# Shaping a minibinder for a DUF2171 domain-containing protein

A glutamate on one strand of the target, a DUF2171 domain-containing protein, sits among hydrogen-bonding tyrosine, glutamine and serine residues from a 72-residue minibinder.

Target sequence: MTTVNPSDIKEHASVIASDGTQVGKVDHLEGQDSIKLTRSDDENNEHHLIPLSWVSEVNGDQVMLNKTADEVHNQWTTL

Starting binder: SMRRERALRYLRFQDRKLEEYEKSGEWDPEKFFAWSKLFLELVEEEGLLDYDPENPESVREVVRRLIERFER

A model of the two together, with the target as the first chain:
């Protein structure tokens, strides 16, 4: 069991789902247990929030999640 | 407006999280106030500065007052 230190999560780090899909980039930490992702450049220009508990590992500028891209898109919070 | 709608979605997110913290007893104000940039901006803009940051119920009341202001 690996404990992820929130201080290792860098602004602009790539957020990678368990299936290898990039689902976003880190904007900053939010609340006491969440990550706010940068606004998408797509049609909606939305920020999303994911819980820190979804992070399985941090590798430099990559934040790895324990959920697939489909799970992320179905469960994340849209701002 | 788009900004108003985004602020409301954010504030409703914070209201739900603060409810969770109240129920669980896991309140970490050091992290909350270090990380929650938009909450701090909205509180200052609206002048809602008279609350107890050590009490998640007090912080949640501020969030609820912000929601009321943006819903008008």

All structures and binding outcomes here are computed predictions, and none has been measured. Every change is made to the binder, on the best design so far, called the parent sequence.

## Design 1

Problem: On the binder's first helix, R9 contacts target L79 and hydrogen-bonds to its backbone, while F13 rests on target L49. On the third, K37 meets target H28. Could R9H+F13R+K37G boost binding?

Solution: No, predicted binding falls sharply, and no reliable pose emerges. A charge beside a target leucine may be costly, but the changes cannot be separated.

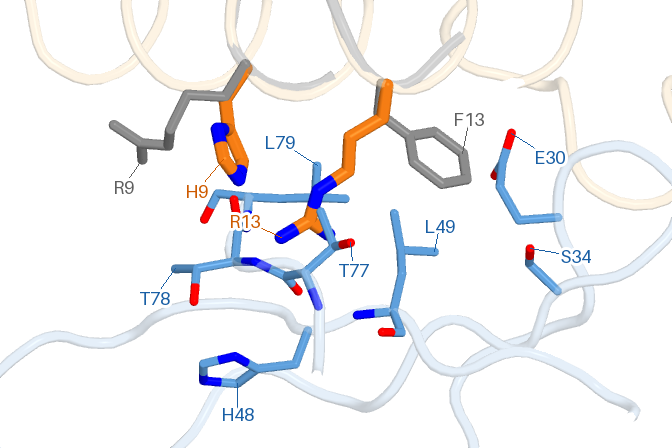
F13R and R9H overlaid on the parent's pose near target L49 and L79, with old side chains gray, new ones orange and target residues blue. These views use one predicted model apiece and draw its polar contacts as dashes; some don't hold up in repeat predictions, and the text doesn't count them.

## Design 2

Problem: Binder W35, on the second helix, spreads across target P6, L29, E30, Q32 and L52, and binder K37 touches target H28. What is the binding consequence of W35S+K37P?

Solution: Greatly reduced predicted binding, with no dependable docking. Serine probably cannot replace the broad indole ring, and proline may distort the third helix.

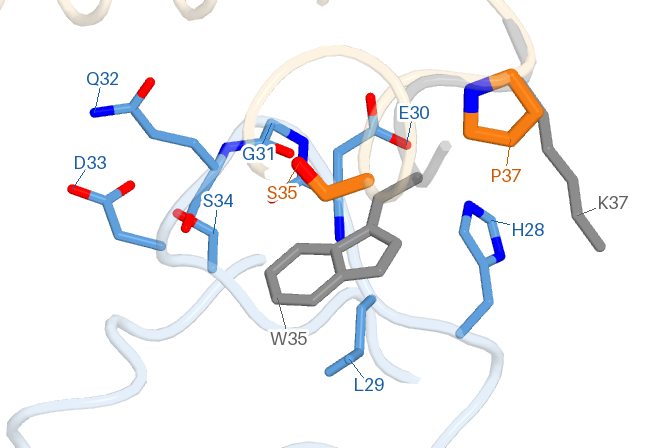
W35S and K37P overlaid on the parent's pose near target H28, L29 and E30.

## Design 3

Problem: Binder loop residue D28 touches target Q32 and hydrogen-bonds to it through the backbone; F32, on the second helix, covers target G31. Imagine D28H+F32N: how would affinity compare?

Solution: Predicted affinity is far lower, and the binder's placement is uncertain. Glycine exposes flat backbone, which plausibly suits a ring better than a small amide.

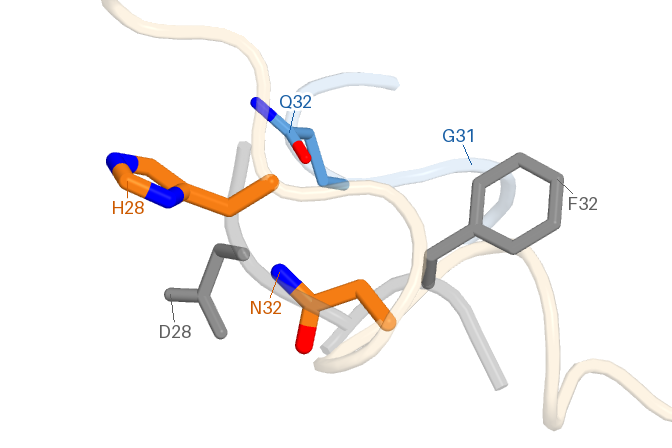
F32N and D28H overlaid on the parent's pose beside target G31 and Q32.

## Design 4

Problem: Binder R9 holds target L79. Its neighbour Y10 lies against target L79 and E30, hydrogen-bonding to the latter. Could R9H+Y10N strengthen binding?

Solution: No, binding is expected to be much weaker, and no convincing complex forms. Both replacements are shorter and may fail to reach their partners.

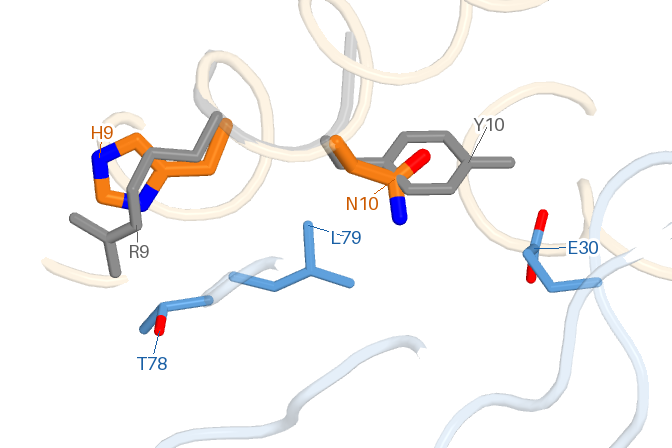
R9H and Y10N overlaid on the parent's pose near target E30 and L79.

## Design 5

Problem: On the first helix, R6 sits near the likewise positive target R39, and Q14 hydrogen-bonds to target E30. How would you summarise the effect of R6W+Q14N?

Solution: A large predicted loss, without a trustworthy pose. Tryptophan's bulk or asparagine's shorter reach may outweigh any relief from repulsion.

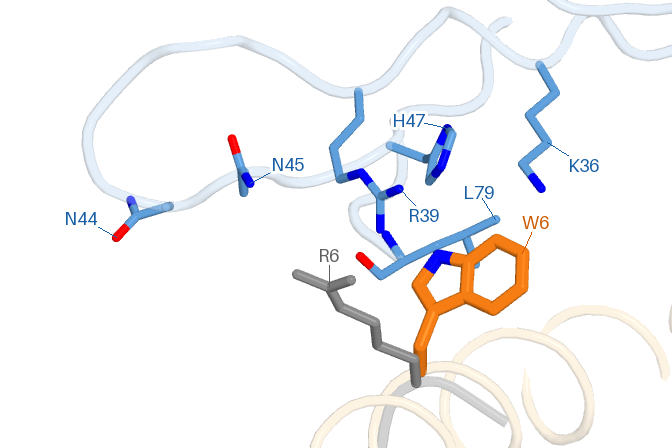
R6W overlaid on the parent's pose near target R39, H47 and L79.

## Design 6

Problem: Binder R6 faces target R39, binder D28 holds target Q32, and binder K37 leans on target H28. Suppose we make R6E+D28Q+K37R: how does affinity compare?

Solution: Predicted affinity is higher, and this becomes the parent sequence. E6 forms a salt bridge with target R39, while Q28 and R37 keep their predecessors' contacts. Turning repulsion into attraction is a likely contributor, though it is not tested alone.

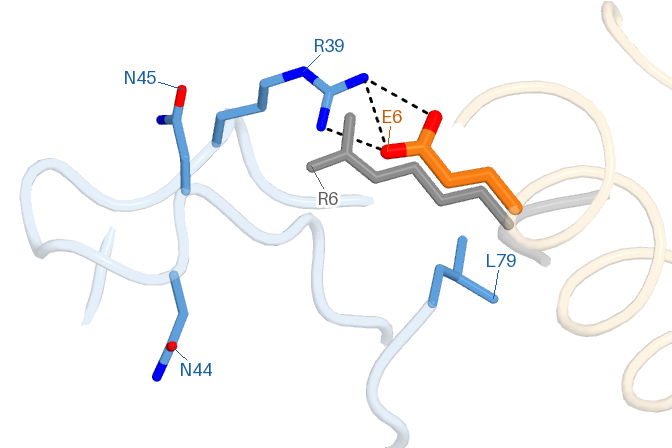
R6E beside target R39, N44 and N45.

## Design 7

Problem: Binder R9 holds target L79, the backbone of loop residue E26 hydrogen-bonds to target Q32, and W35 covers the patch around target L29. Could R9I+E26H+W35N improve binding?

Solution: No, computed binding is far poorer, with no settled pose. Losing the indole's nonpolar surface is a reasonable suspect, as in design 2.

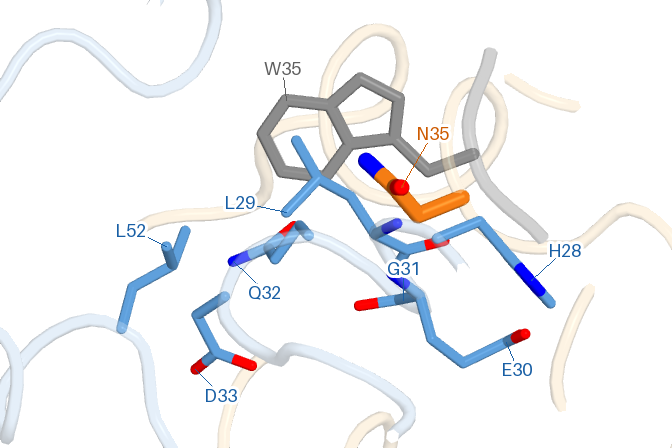
W35N overlaid on the parent's pose near target L29, E30 and L52.

## Design 8

Problem: Y21, on the first helix, touches target Q32 and D33 and hydrogen-bonds to the latter; binder E26 bonds to target Q32 through its backbone. What follows from Y21F+E26L?

Solution: Essentially unaltered predicted binding, so the parent sequence stays. F21 keeps the packing without the hydrogen bond, and L26 retains the backbone bond. The hydroxyl seems dispensable, unless leucine offsets its loss.

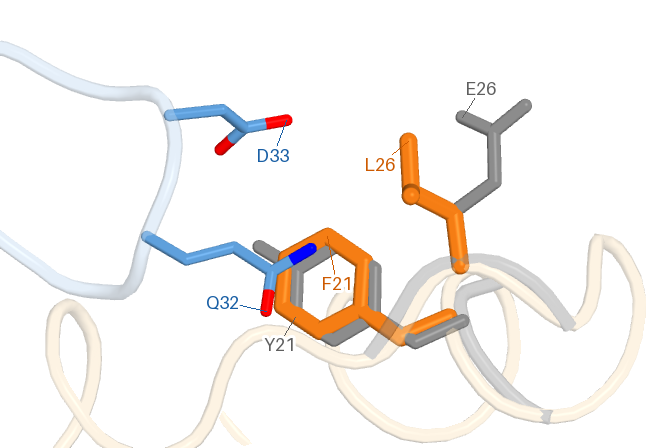
Y21F and E26L with target Q32 and D33.

## Design 9

Problem: Binder Q14 hydrogen-bonds to target E30, and binder W35 reaches across to target P6 and L52. Picture Q14Y+W35L: where does its affinity stand?

Solution: Far below the parent's, by prediction. Y14 bonds to and rests on target E30, while L35 touches target L29, E30 and G31 but misses P6, Q32 and L52. Elsewhere, binder Y10 switches its hydrogen bond from target E30 to target K36, and the E6 salt bridge disappears. A smaller anchor and a bulkier residue 14 may together shift the interface.

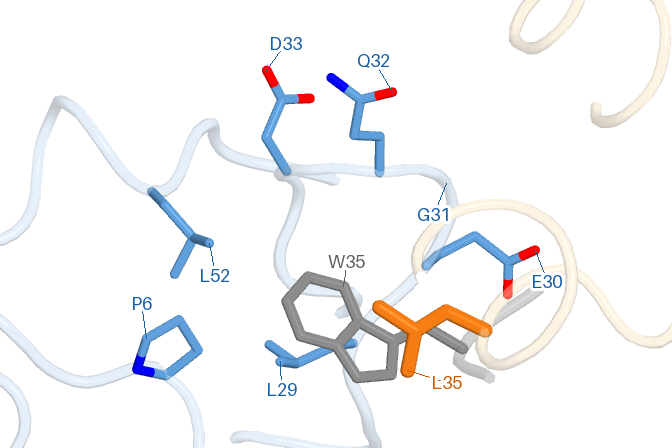
W35L with target P6, L29, E30 and L52.

## Design 10

Problem: Binder E6 pairs with target R39, and binder R9 contacts target L79, bonding to its backbone. Could E6Y+R9K raise affinity?

Solution: Yes, predicted binding improves, giving a new parent sequence. Y6 lies against target H47 and L79, and K9 touches that leucine without the hydrogen bond. Binder Y10 leaves target L79, and binder R37 leaves target H28. Aromatic packing may more than repay the lost salt bridge, although lysine could contribute.

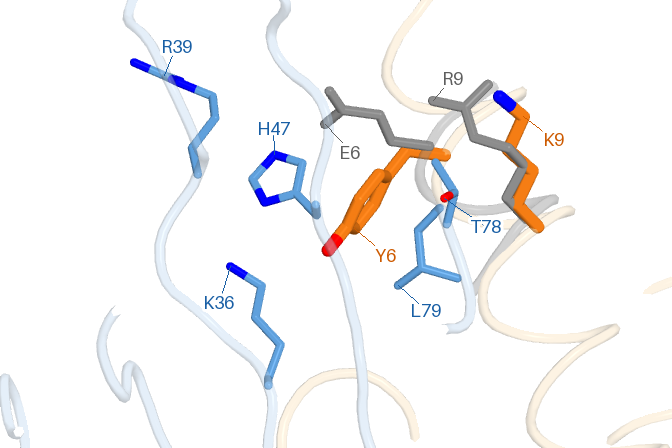
E6Y and R9K near target R39, H47 and L79.

## Design 11

Problem: Binder E26 offers its backbone to target Q32, while binder R37 now lacks a lasting contact. What is the binding consequence of E26L+R37K?

Solution: Enhanced predicted binding, and both changes carry forward. L26 keeps the backbone bond and K37 finds no steady partner, so the contacts do not explain the gain.

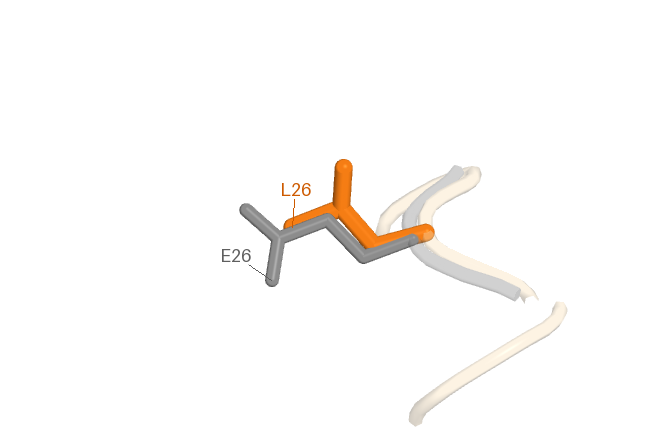
E26L, with no target residue near enough to be drawn.

## Design 12

Problem: Binder Y10 and Y21 hydrogen-bond to target E30 and D33 respectively. S36, in a binder loop, bonds to target E30 and the backbone of target G31. Imagine Y10H+Y21M+S36G: how would affinity compare?

Solution: Modelled affinity is much lower, and no clear binding mode remains. Stripping hydroxyls from around target E30 probably dismantles its hydrogen-bond network.

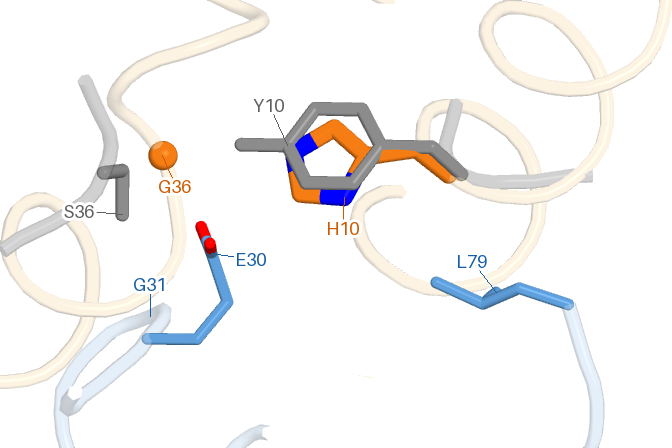
Y10H and S36G overlaid on the parent's pose near target E30 and G31.

## Design 13

Problem: Binder Y6 rests on target H47 and L79, and K31, on the second helix, lies along target Q32. Could Y6F+K31S tighten binding?

Solution: No, predicted binding drops steeply. F6 keeps only target H47, and S31 merely grazes target G31 and Q32. Binder W35 also loses target L52, and binder S36 its bond to target E30. Trimming these side chains may loosen the whole fit, with neither change isolated.

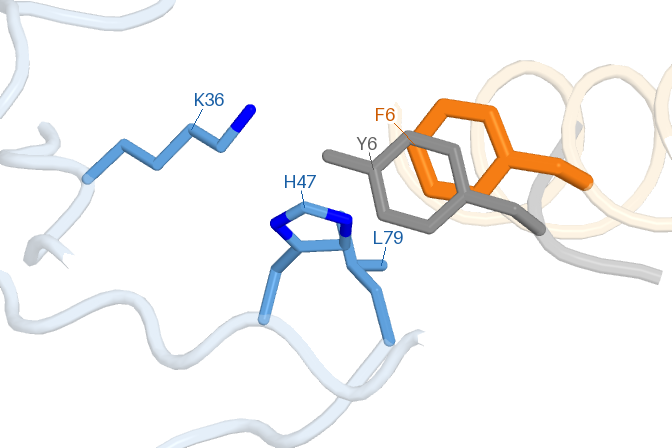
Y6F near target K36, H47 and L79.

## Design 14

Problem: Binder Y21 sits against target Q32 and D33, and binder S36 bonds to target E30 and G31. How would you sum up Y21H+S36K?

Solution: Severely reduced predicted binding, with no reliable placement. Lysine complements glutamate in charge but may be too long for serine's niche; histidine may also pack less well.

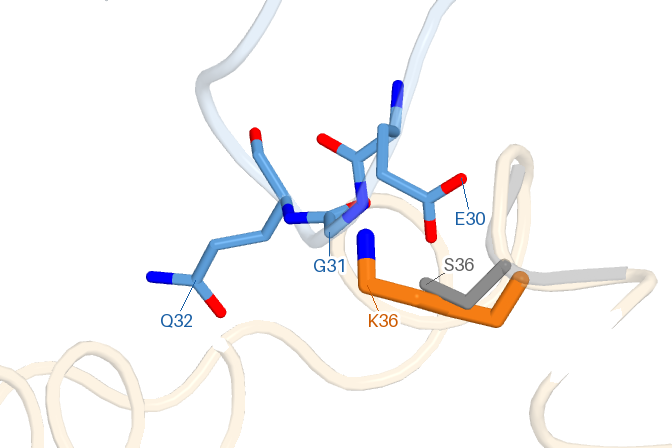
S36K overlaid on the parent's pose near target E30, G31 and Q32.

## Design 15

Problem: Binder F13 now touches target L49 and T77, while the binder's L26 backbone and K31 meet target Q32. Consider F13L+L26F+K31R: how does affinity compare?

Solution: Expected affinity is far lower, and the pose is unresolved. Leucine may cover the strand surface less fully than a ring, though either accompanying change could be responsible.

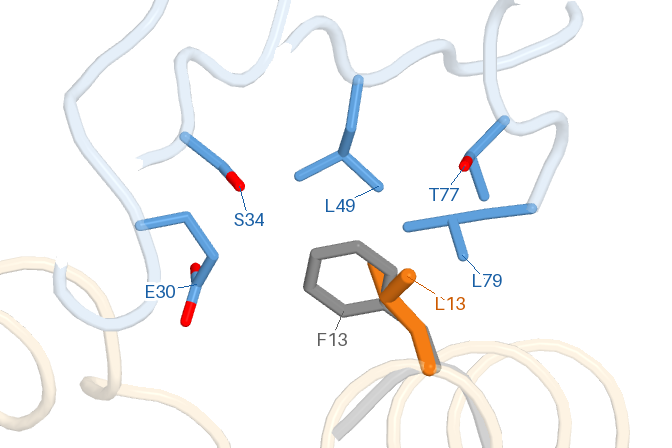
F13L overlaid on the parent's pose near target L49 and T77.

## Design 16

Problem: Binder K9 touches target L79; binder Q28 lies against target Q32 and bonds to it through the backbone. Could K9M+Q28L boost binding?

Solution: No, predicted binding is much worse, with no credible complex. In principle both replacements could preserve those contacts, so the cause is unclear; these positions may prefer polar tips.

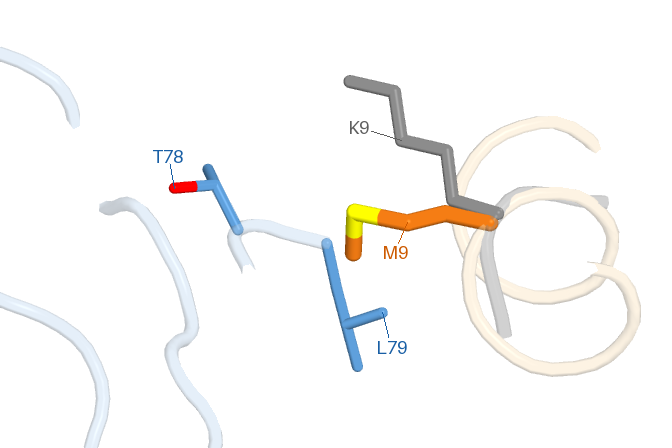
K9M overlaid on the parent's pose beside target T78 and L79.

## Design 17

Problem: Binder F13 covers target L49 and T77, and binder Q28 holds target Q32. What does F13Y+Q28T do to binding?

Solution: Predicted binding is reduced. Y13 keeps its packing and adds a hydrogen bond to target S34, while T28 keeps the backbone bond but no longer rests against target Q32. The new bond may not repay the lost packing or the cost of taking a hydroxyl out of water.

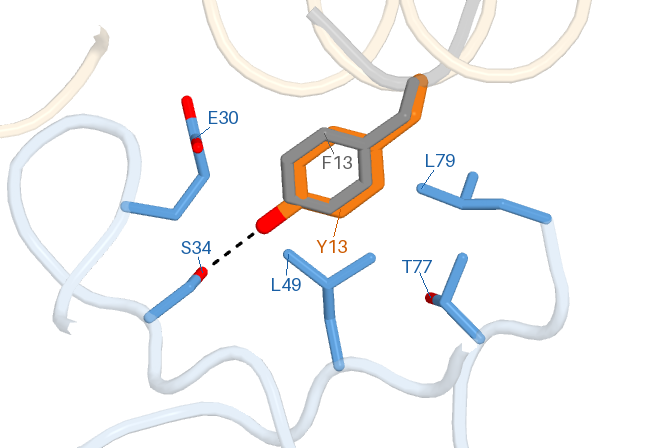
F13Y with target S34, L49 and T77.

## Design 18

Problem: Binder F13 sits on target L49 and T77, and binder W35 spans the patch including target P6, L29 and L52. Imagine F13Y+W35S: how would affinity compare?

Solution: Computed affinity is far lower, without a dependable pose. Since Y13 still docks in design 17, losing tryptophan is the likelier cause.

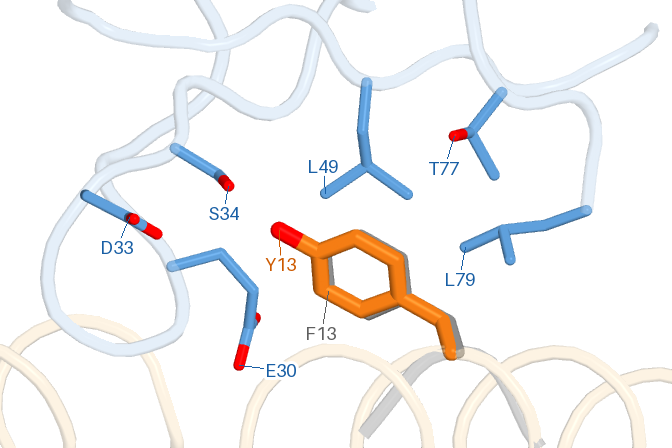
F13Y overlaid on the parent's pose near target S34, L49 and T77.

## Design 19

Problem: Binder Q14 and S36 hydrogen-bond to target E30, and binder Q28 engages target Q32. Could Q14M+Q28S+S36Q strengthen binding?

Solution: No, predicted binding falls heavily, and the docking is uncertain. Methionine cannot donate a hydrogen bond to the carboxylate, and glutamine may crowd serine's place.

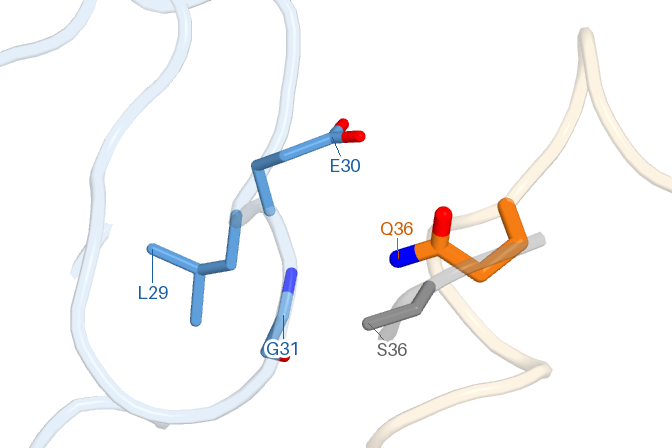
S36Q near target L29, E30 and G31.

## What this target wants

The best design is design 11, predicted to bind far better than the start. It carries R6Y+R9K+E26L+D28Q, with position 37 back at lysine.

Final binder: SMRREYALKYLRFQDRKLEEYEKSGLWQPEKFFAWSKLFLELVEEEGLLDYDPENPESVREVVRRLIERFER

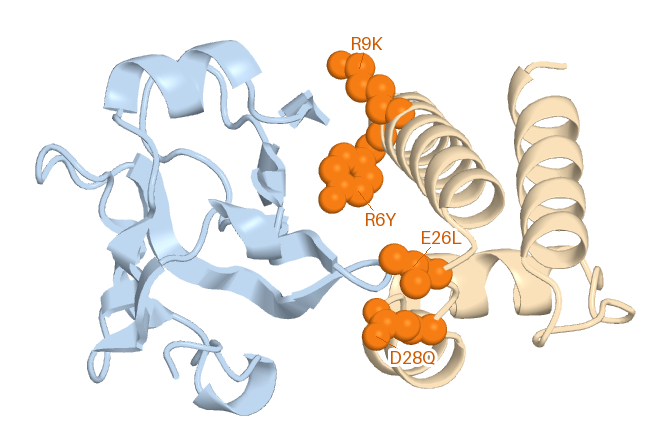
The whole final complex, with the target pale blue, the binder pale orange and side chains that differ from the start as orange spheres.

The predictions favor tryptophan at binder position 35, reaching target P6, L29 and L52; every design replacing it fares far worse. They also favor hydrogen-bond donors around target E30, supplied by binder Y10, Q14 and a compact S36. Phenylalanines at 13 and 32 cover target L49 and G31 respectively, while tyrosine at 6 and lysine at 9 suit the edge formed by target H47 and L79.

Around target Q32 and D33, the favored binder keeps an aromatic ring at 21, backbone hydrogen bonds from 26 and 28, and long polar side chains at 28 and 31. Binder K17, never varied, forms a salt bridge with target D33.

The predictions argue against shrinking the aromatic anchors, removing donors to target E30, enlarging binder S36 or placing a positive charge beside target R39. Because every design combines changes, each of these preferences remains an inference.